# Nanobody design against a Bacteroidota DUF4440 protein

The target is a DUF4440 domain-containing protein from Bacteroidota. The site spans strands, a short helical stretch and several acidic loops, with hydrophobic side chains set among the charges.

Target sequence: MNKRILTSLSLVFAFNSIFAQTNEEKYAKDVKSIDAIINAYYDVVSGSSSEPWEFERDKYIHSENAVITRLDENGKAESRTLEAEYIPIGLSPKENFYEKELKRIVSKYGNIAQVWSAFEIRTDPETESNIRGLNSVQLHFENGRWWIDSWTCEMESEKSSVVTEFLSN

Starting nanobody: EVQLVESGGGLVQAGGSLRLSCAASGSISNFLLTGWYRQAPGKQRVVVASITNYGSTNYSNSVKGRFTISRDNAKNTVYLQMNSLKPEDTAVYYCWLFTNWGVFYWGQGTQVTVSS

A model of the two together, with the target as the first chain:
């Protein structure tokens, strides 16, 4: 056996072990249940303009190929990977931004789940109006943890009463 | 990329009116919240007015009843009608918008000067 091959495997194994253990230790609580992972999402996206972005935590709770789909007010859809969503956000000025969940409905069968999650957004608690939306979230359980696979989101508008309908149920 | 272009600023006497416009460029058609801030010389930026994607509005107490925010979704344009202007309304007025994808954009500002 080549000594360079064994040395390269040992170095890669040690690096991967250190990195994986650090992120797993930090975020293990976030992914132990469906309620925990949805709570972690809303915590990740909320914060003051003086707080750092929590991109590593958000990446950890999502599966590698997670897809985010958003409908505009005319029902037109656009989809992005998690990374493609972050690039413009990370390049823009950071502002105060808070998402608060209003209602959650969980449907779980075996190792798959769907969550309805209504939310509101605030950027200034004293003078700005709330904006509301509804998420449909797909999740799976694998390797001892939950994973978010996709989000599909519709915002409340003059043409959509989706949040009002969801909350009245 | 979204760029914001403010217009409609200028010099006006107290009691007069101005209408500010903020046109969003690019392909964005789904901004969720937009509004106006102003910054007077030597002071911090303060909120003036905001409007949601379904028409809910908010105003600061200093402009309530005098200013009206509106939007034209077909043109991706936000307006601020400013009536009964006072010298204390003198500031640089910045528009901003918040998109469906969670991005904030700011304009370059337009000067409003109200003389006594």
């Amino acid at each position: 056996m080549n000594k360079r091959i064994l040395t390269s495997l040992s170095l890669v194994f040690a690096f991967n072990s250190i990195f994986a253990q650090t992120n797993e230790e930090k975020y293990a609580k976030d992914v132990k249940s469906i309620d925990a992972i949805i709570n972690a999402y809303y915590d990740v996206v909320s914060g003051s303009s003086s707080e750092p972005w929590e991109f590593e935590r958000d990446k950890y709770i999502h599966s590698e190929n997670a897809v985010i789909t958003r409908l505009d007010e005319n029902g037109k859809a656009e989809s992005r990977t998690l990374e493609a969503e972050y690039i413009p956000i990370g390049l823009s000025p950071k502002e105060n931004f808070y998402e608060k969940e209003l209602k959650r409905i969980v449907s779980k069968y075996g190792n798959i789940a769907q969550v309805w999650s209504a939310f509101e957004i605030r950027t200034d608690p004293e003078t700005e109006s709330n904006i509301r939306g509804l998420n449909s979230v797909q999740l799976h359980f694998e390797n001892g943890r939950w994973w978010i696979d996709s989000w599909t989101c519709e915002m409340e508008s003059e043409k959509s009463s989706v949040v009002t309908e969801f909350l009245s149920n | 990329e979204v760029q914001l272009v403010e217009s409609g600023g200028g010099l006006v006497q107290a009691g007069g009116s101005l209408r500010l416009s903020c046109a969003a460029s690019g392909s964005i058609s789904n901004f969720l919240l937009t509004g106006w801030y102003r910054q007077a010389p030597g002071k911090q930026r303060v909120v003036v007015a905001s409007i949601t994607n379904y028409g809910s509005t908010n105003y600061s107490n200093s402009v309530k009843g005098r200013f009206t925010i509106s939007r034209d979704n077909a043109k991706n344009t936000v307006y601020l009608q400013m009536n009964s202007l006072k010298p204390e309304d003198t500031a640089v007025y910045y528009c901003w918008l918040f998109t469906n994808w969670g991005v904030f954009y700011w304009g370059q500002g337009t000067q409003v000067t109200v003389s006594s």

The structures and binding outcomes here were all computed, not measured. Residues are numbered sequentially along each chain, not by an antibody scheme. Each round edited the incumbent, the best design up to that point, and was judged against it.

## CDR1 and the CDR3 tip

In round 1, L32A in CDR1 with S56T in CDR2 likely made the nanobody a much looser binder. No reliable pose emerged. Binder L32 had rested against target I131 and M155, while S56 had no consistent contact. Alanine probably left that hydrophobic patch uncovered, though the edits were not tested separately.

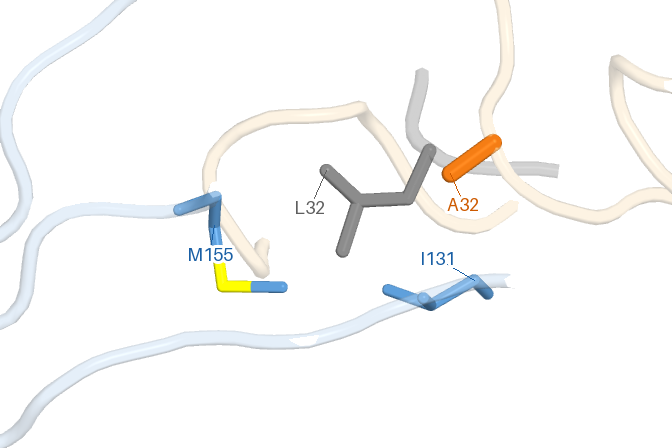
L32A beside target I131 and M155, with the old side chain in gray, the new one in orange and target residues in blue. The close-ups each come from a single predicted structure, whose polar contacts are dashed; a bond that most other predictions lack is treated as absent in the text.

Round 2, L32F with N100M in CDR3, weakened predicted affinity. The phenylalanine kept target I131 and M155 and reached I121. Methionine stayed against target R70, bonding to it through the backbone, and touched D72, but lost the asparagine's hydrogen bond to the L71 backbone. Binder N30 also left target D72. The extra hydrophobic contact apparently did not repay these losses.

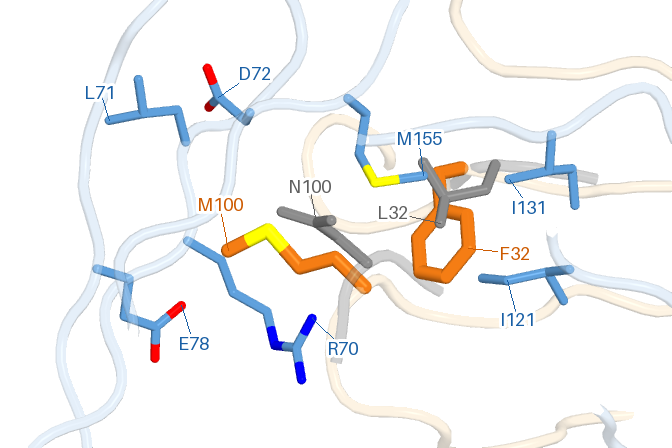
N100M and L32F with target R70, L71, D72, I121, I131 and M155.

Bearing W96L and V103G in CDR3, the round 3 binder was predicted to bind far less strongly. Its placement was uncertain. Binder W96 had no regular partner, but V103 had covered P88 and I89 on the target's helix. Glycine removes that cover and may also have loosened the loop.

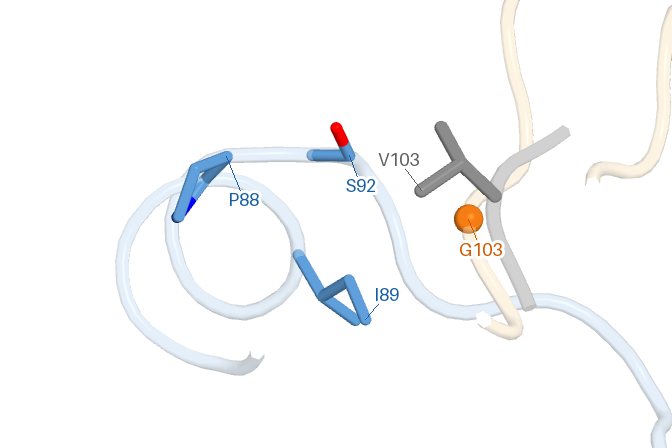
V103G near target P88, I89 and S92.

Round 4 evaluated N100D with W101F, which badly hurt modelled binding. No dependable pose was found. Binder W101, at the CDR3 tip, had lain across target I68, R70, E78, R80 and E85, hydrogen bonding to E78. Phenylalanine is smaller and lacks the indole NH, while aspartate at 100 would add negative charge near target D72 and E78.

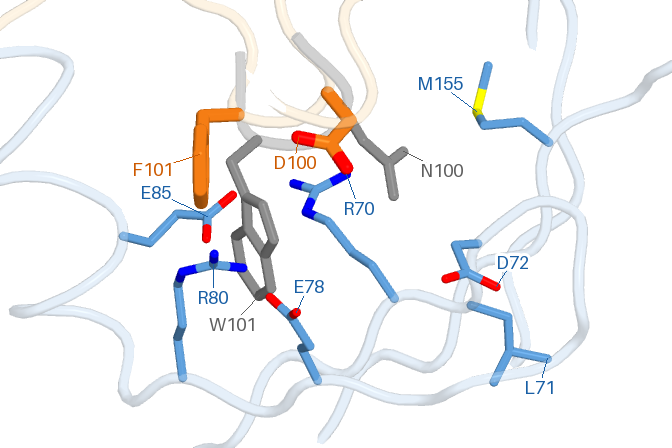
W101F and N100D with target R70, L71, D72, E78, R80 and E85.

## CDR2 and the hydrophobic patches

In round 5, Y54R in CDR2 with V103I was a large predicted loss for binding. The complex could not be modelled convincingly. Binder Y54 had leaned on target S157 and E158. Arginine might seem suited to an acidic loop, and isoleucine is only slightly larger than valine, so the old contacts offered no clear explanation.

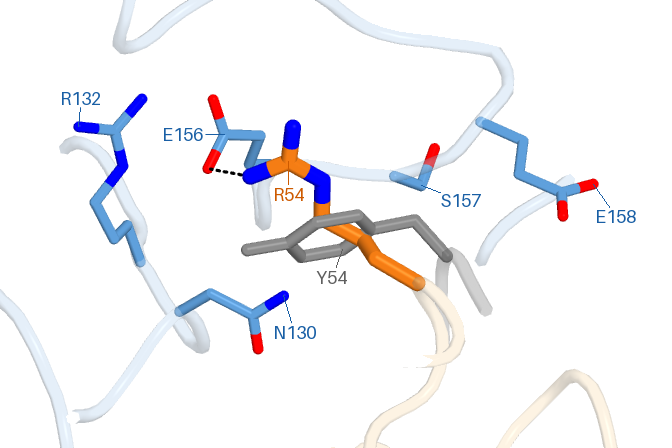
Y54R near target N130, E156, S157 and E158.

Relative to the incumbent, round 6's G102L and V103Y in CDR3 made a poorer predicted binder. The glycine had only grazed target I89, whereas leucine met R70 and F97. Tyrosine kept target P88 and I89 and added a hydrogen bond to R80, while binder N30 lost target D72. Despite the new contacts, the added bulk may have strained the loop.

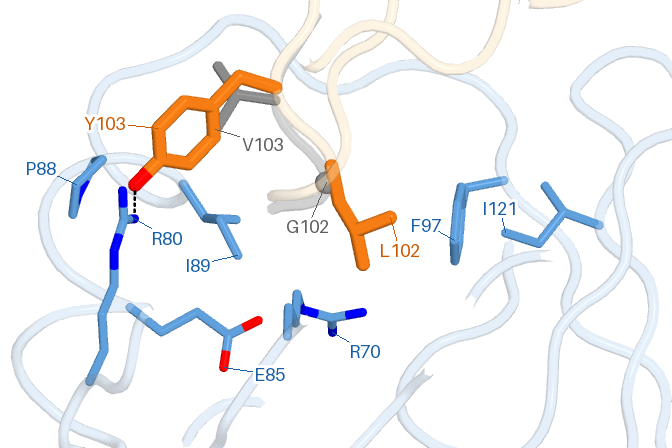
V103Y and G102L with target R70, R80, P88, I89 and F97.

In round 7, L32E with L33P in CDR1 likely made binding much looser. The model settled on no credible pose. Both leucines had touched target I131, and L32 also M155. A carboxylate is a poor match for those nonpolar residues, and proline could have distorted the backbone.

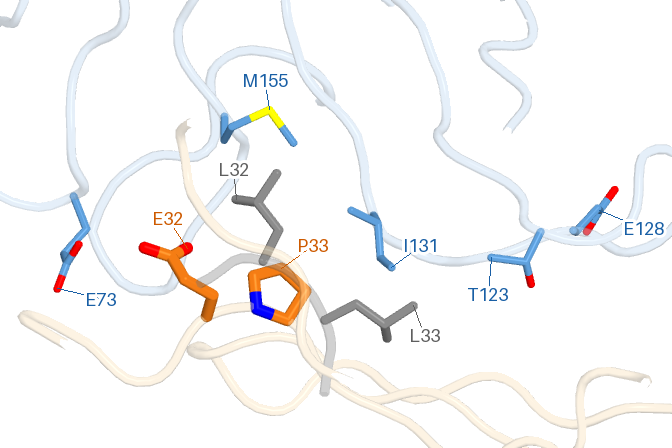
L33P and L32E near target I131 and M155.

## CDR2 and the loop around target D124

Round 8, S50K with N58V in CDR2, greatly improved predicted affinity. The serine had merely brushed target S129. Lysine formed a salt bridge with target D124 and hydrogen bonds to T127 and the E128 backbone. Valine extended the asparagine's contact with target T127 to E128 and N130. Binder S56 also gained a backbone hydrogen bond to target N130, and binder W96 met target T123.

A long, positive side chain plausibly suited this acidic loop, with valine supporting it alongside, but neither edit was isolated. Both were carried forward in the new incumbent.

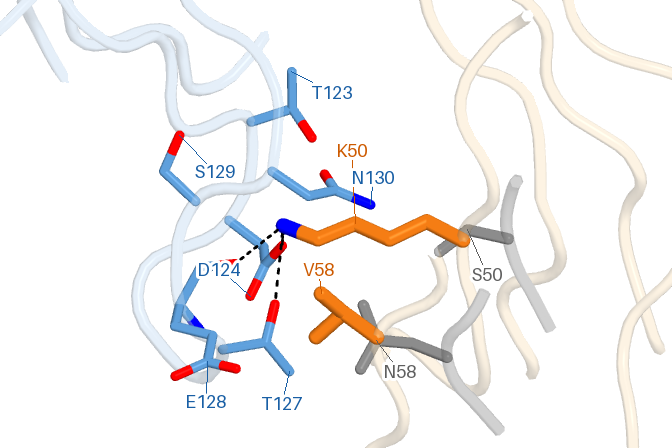
N58V and S50K with target D124, T127, E128, S129 and N130.

Bearing Y54R and Y59F in CDR2, the round 9 binder was expected to bind less strongly. The incumbent's Y54 lay along target E156, S157 and E158. Arginine made a salt bridge with E156 and reached N130, but gave up E158. Position 59 lost its faint touch on target T127. Despite gains elsewhere, binder K50 lost its bond to target E128, and binder V47 left target D124. The new salt bridge may have come at the expense of the neighbouring loop's fit.

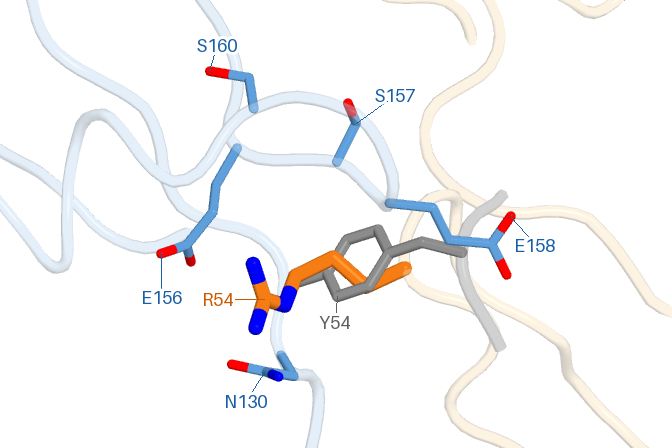
Y54R with target N130, E156, S157 and E158.

## Aromatic side chains across CDR2 and CDR3

Round 10 evaluated Y54R with W101L, which severely hurt predicted binding. Arginine touched only target E156. Leucine kept target R70 and E78 but lost I68, R80, E85 and the hydrogen bond to E78. The pose shifted, and binder K50 traded its links to target D124 and T127 for a hydrogen bond to T123. This suggested that the aromatic rings helped hold the whole nanobody in register.

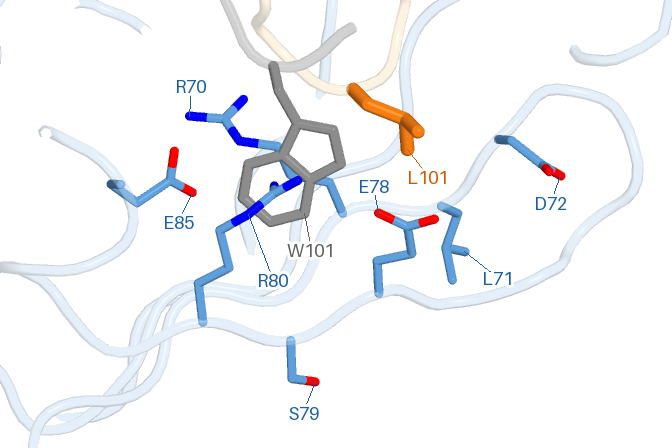
W101L with target R70, E78, R80 and E85.

In round 11, S56E in CDR2 with F104M in CDR3 was a computed loss for binding. Position 56 lost its backbone hydrogen bond to target N130 and scarcely reached that residue. Binder F104 had spanned target E95, F97 and T123, but methionine kept only E95, probably because a flexible chain covers less than a ring. Binder K50 again lost target E128.

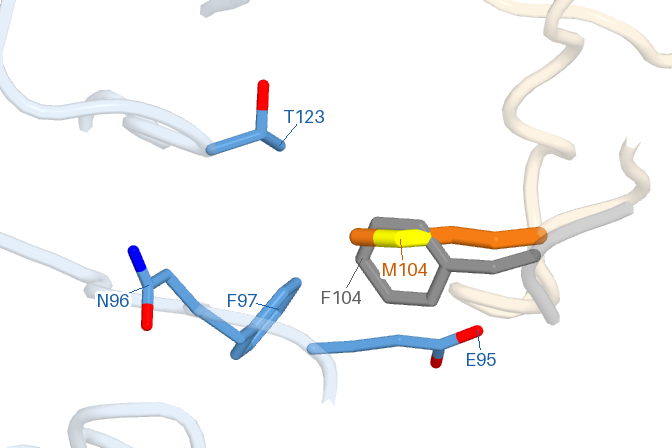
F104M with target E95, F97 and T123.

Relative to the incumbent, round 12's Y54K and V103M made a far poorer predicted binder. No trustworthy pose remained. The edits replaced the tyrosine along target E156 to E158 and the compact valine on target P88 with long, flexible chains. As with arginine, positive charge at 54 seemed no substitute for the ring, although the methionine could have been responsible.

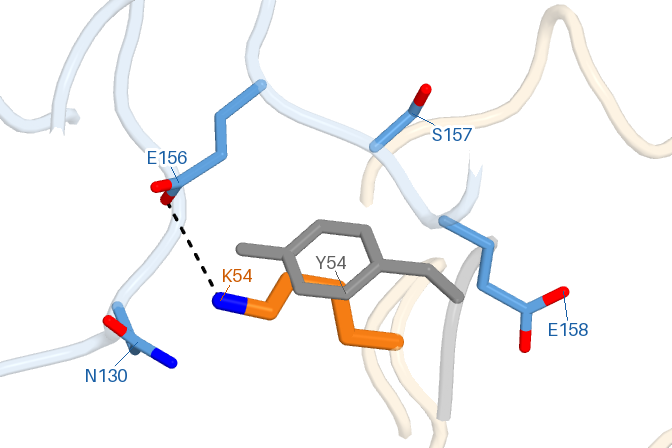
Y54K near target N130, E156, S157 and E158.

In round 13, S29Y in CDR1 with S56F likely loosened binding sharply. The nanobody had no well-defined position. Binder S29 had sat at the fringe of target E73, and the S56 backbone had bonded to target N130. That bond needs no particular side chain, but a large ring might have prevented the close approach it requires.

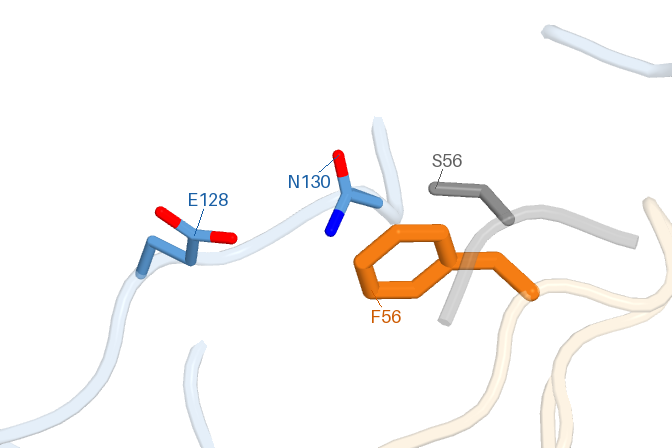
S56F near target E128 and N130.

Round 14, F31Y in CDR1 with F98L in CDR3, improved predicted affinity. Neither residue at 31 made lasting contact with the target. Leucine at 98 kept target F97 but dropped the phenylalanine's contact with I121. The contacts did not explain the gain, and neither edit could be credited alone. Both passed into the new incumbent.

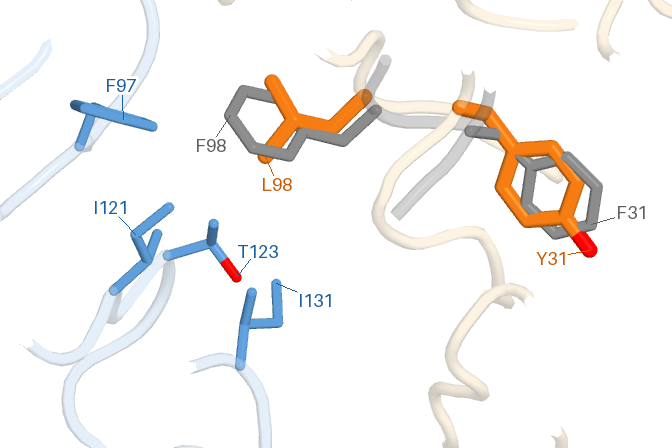
F98L and F31Y, shown with target F97, I121, T123 and I131.

## Charge at the CDR3 tip and in CDR2

Bearing N100R and W101E, the round 15 binder was predicted to bind much less strongly. Arginine left the asparagine's partner, target R70, to touch D72 and form a salt bridge with E78. Glutamate paired with target R80 but sat close to the like-charged E78, and the tryptophan's broad coverage was gone. Ion pairs on an exposed surface apparently could not replace the indole.

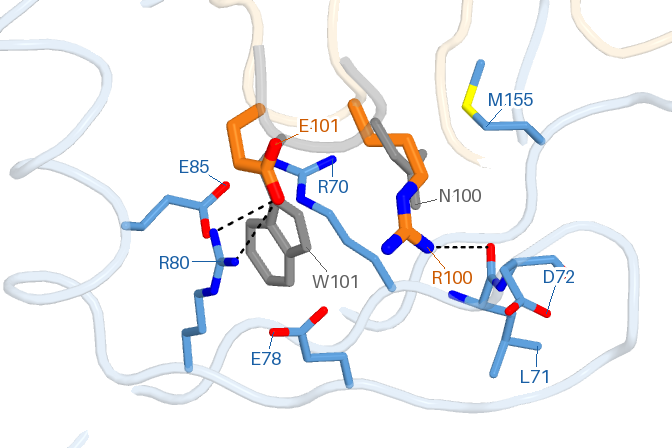
W101E and N100R with target R70, D72, E78, R80 and E85.

Round 16 evaluated K50S with W101E, which heavily hurt modelled binding. No convincing pose survived. Restoring serine removed the lysine's links to target D124, T127 and E128, while glutamate again displaced the tryptophan. Since W101E with K50 present had still yielded a pose in round 15, the lysine may have been an anchor, though position 100 also differed.

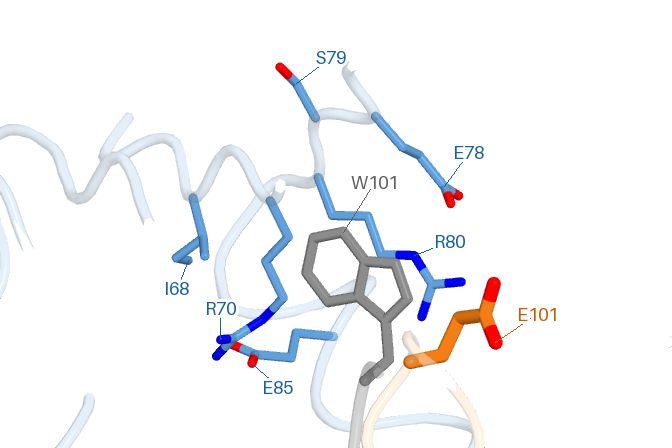
W101E, laid onto the earlier design's pose, with target I68, R70, E78, R80 and E85.

## The interface as a whole

The best design came from round 14 and carried F31Y, S50K, N58V and F98L. It was predicted to bind far better than the start, with a confidently modelled interface.

Final nanobody: EVQLVESGGGLVQAGGSLRLSCAASGSISNYLLTGWYRQAPGKQRVVVAKITNYGSTVYSNSVKGRFTISRDNAKNTVYLQMNSLKPEDTAVYYCWLLTNWGVFYWGQGTQVTVSS

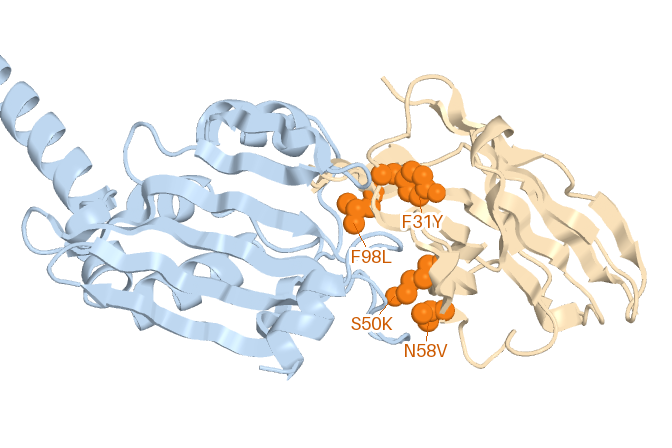
The final complex, with the target in pale blue, the binder in pale orange and the side chains that differ from the start as orange spheres.

Because edits came in pairs, preferences at single positions remain inferences. The predictions favored tryptophan at binder 101, covering the target's surface around R70 and R80 and bonding to E78. They also favored lysine at 50 with valine at 58, against the target loop from D124 to N130.

Around these, the favored binder kept leucines at 32 and 33 for target M155 and I131, tyrosine at 54 along E156 to E158, and phenylalanine at 104 over E95, F97 and T123. Leucine at 98 sufficed against target F97. Small residues stayed at 56 and 102, asparagine at 100 and valine at 103.

The predictions argued against replacing the aromatics at 54, 101 and 104, putting charge at 32, 54, 100 or 101, and enlarging 56, 102 or 103. New salt bridges elsewhere did not make up for lost ring contacts or a disturbed fit around K50.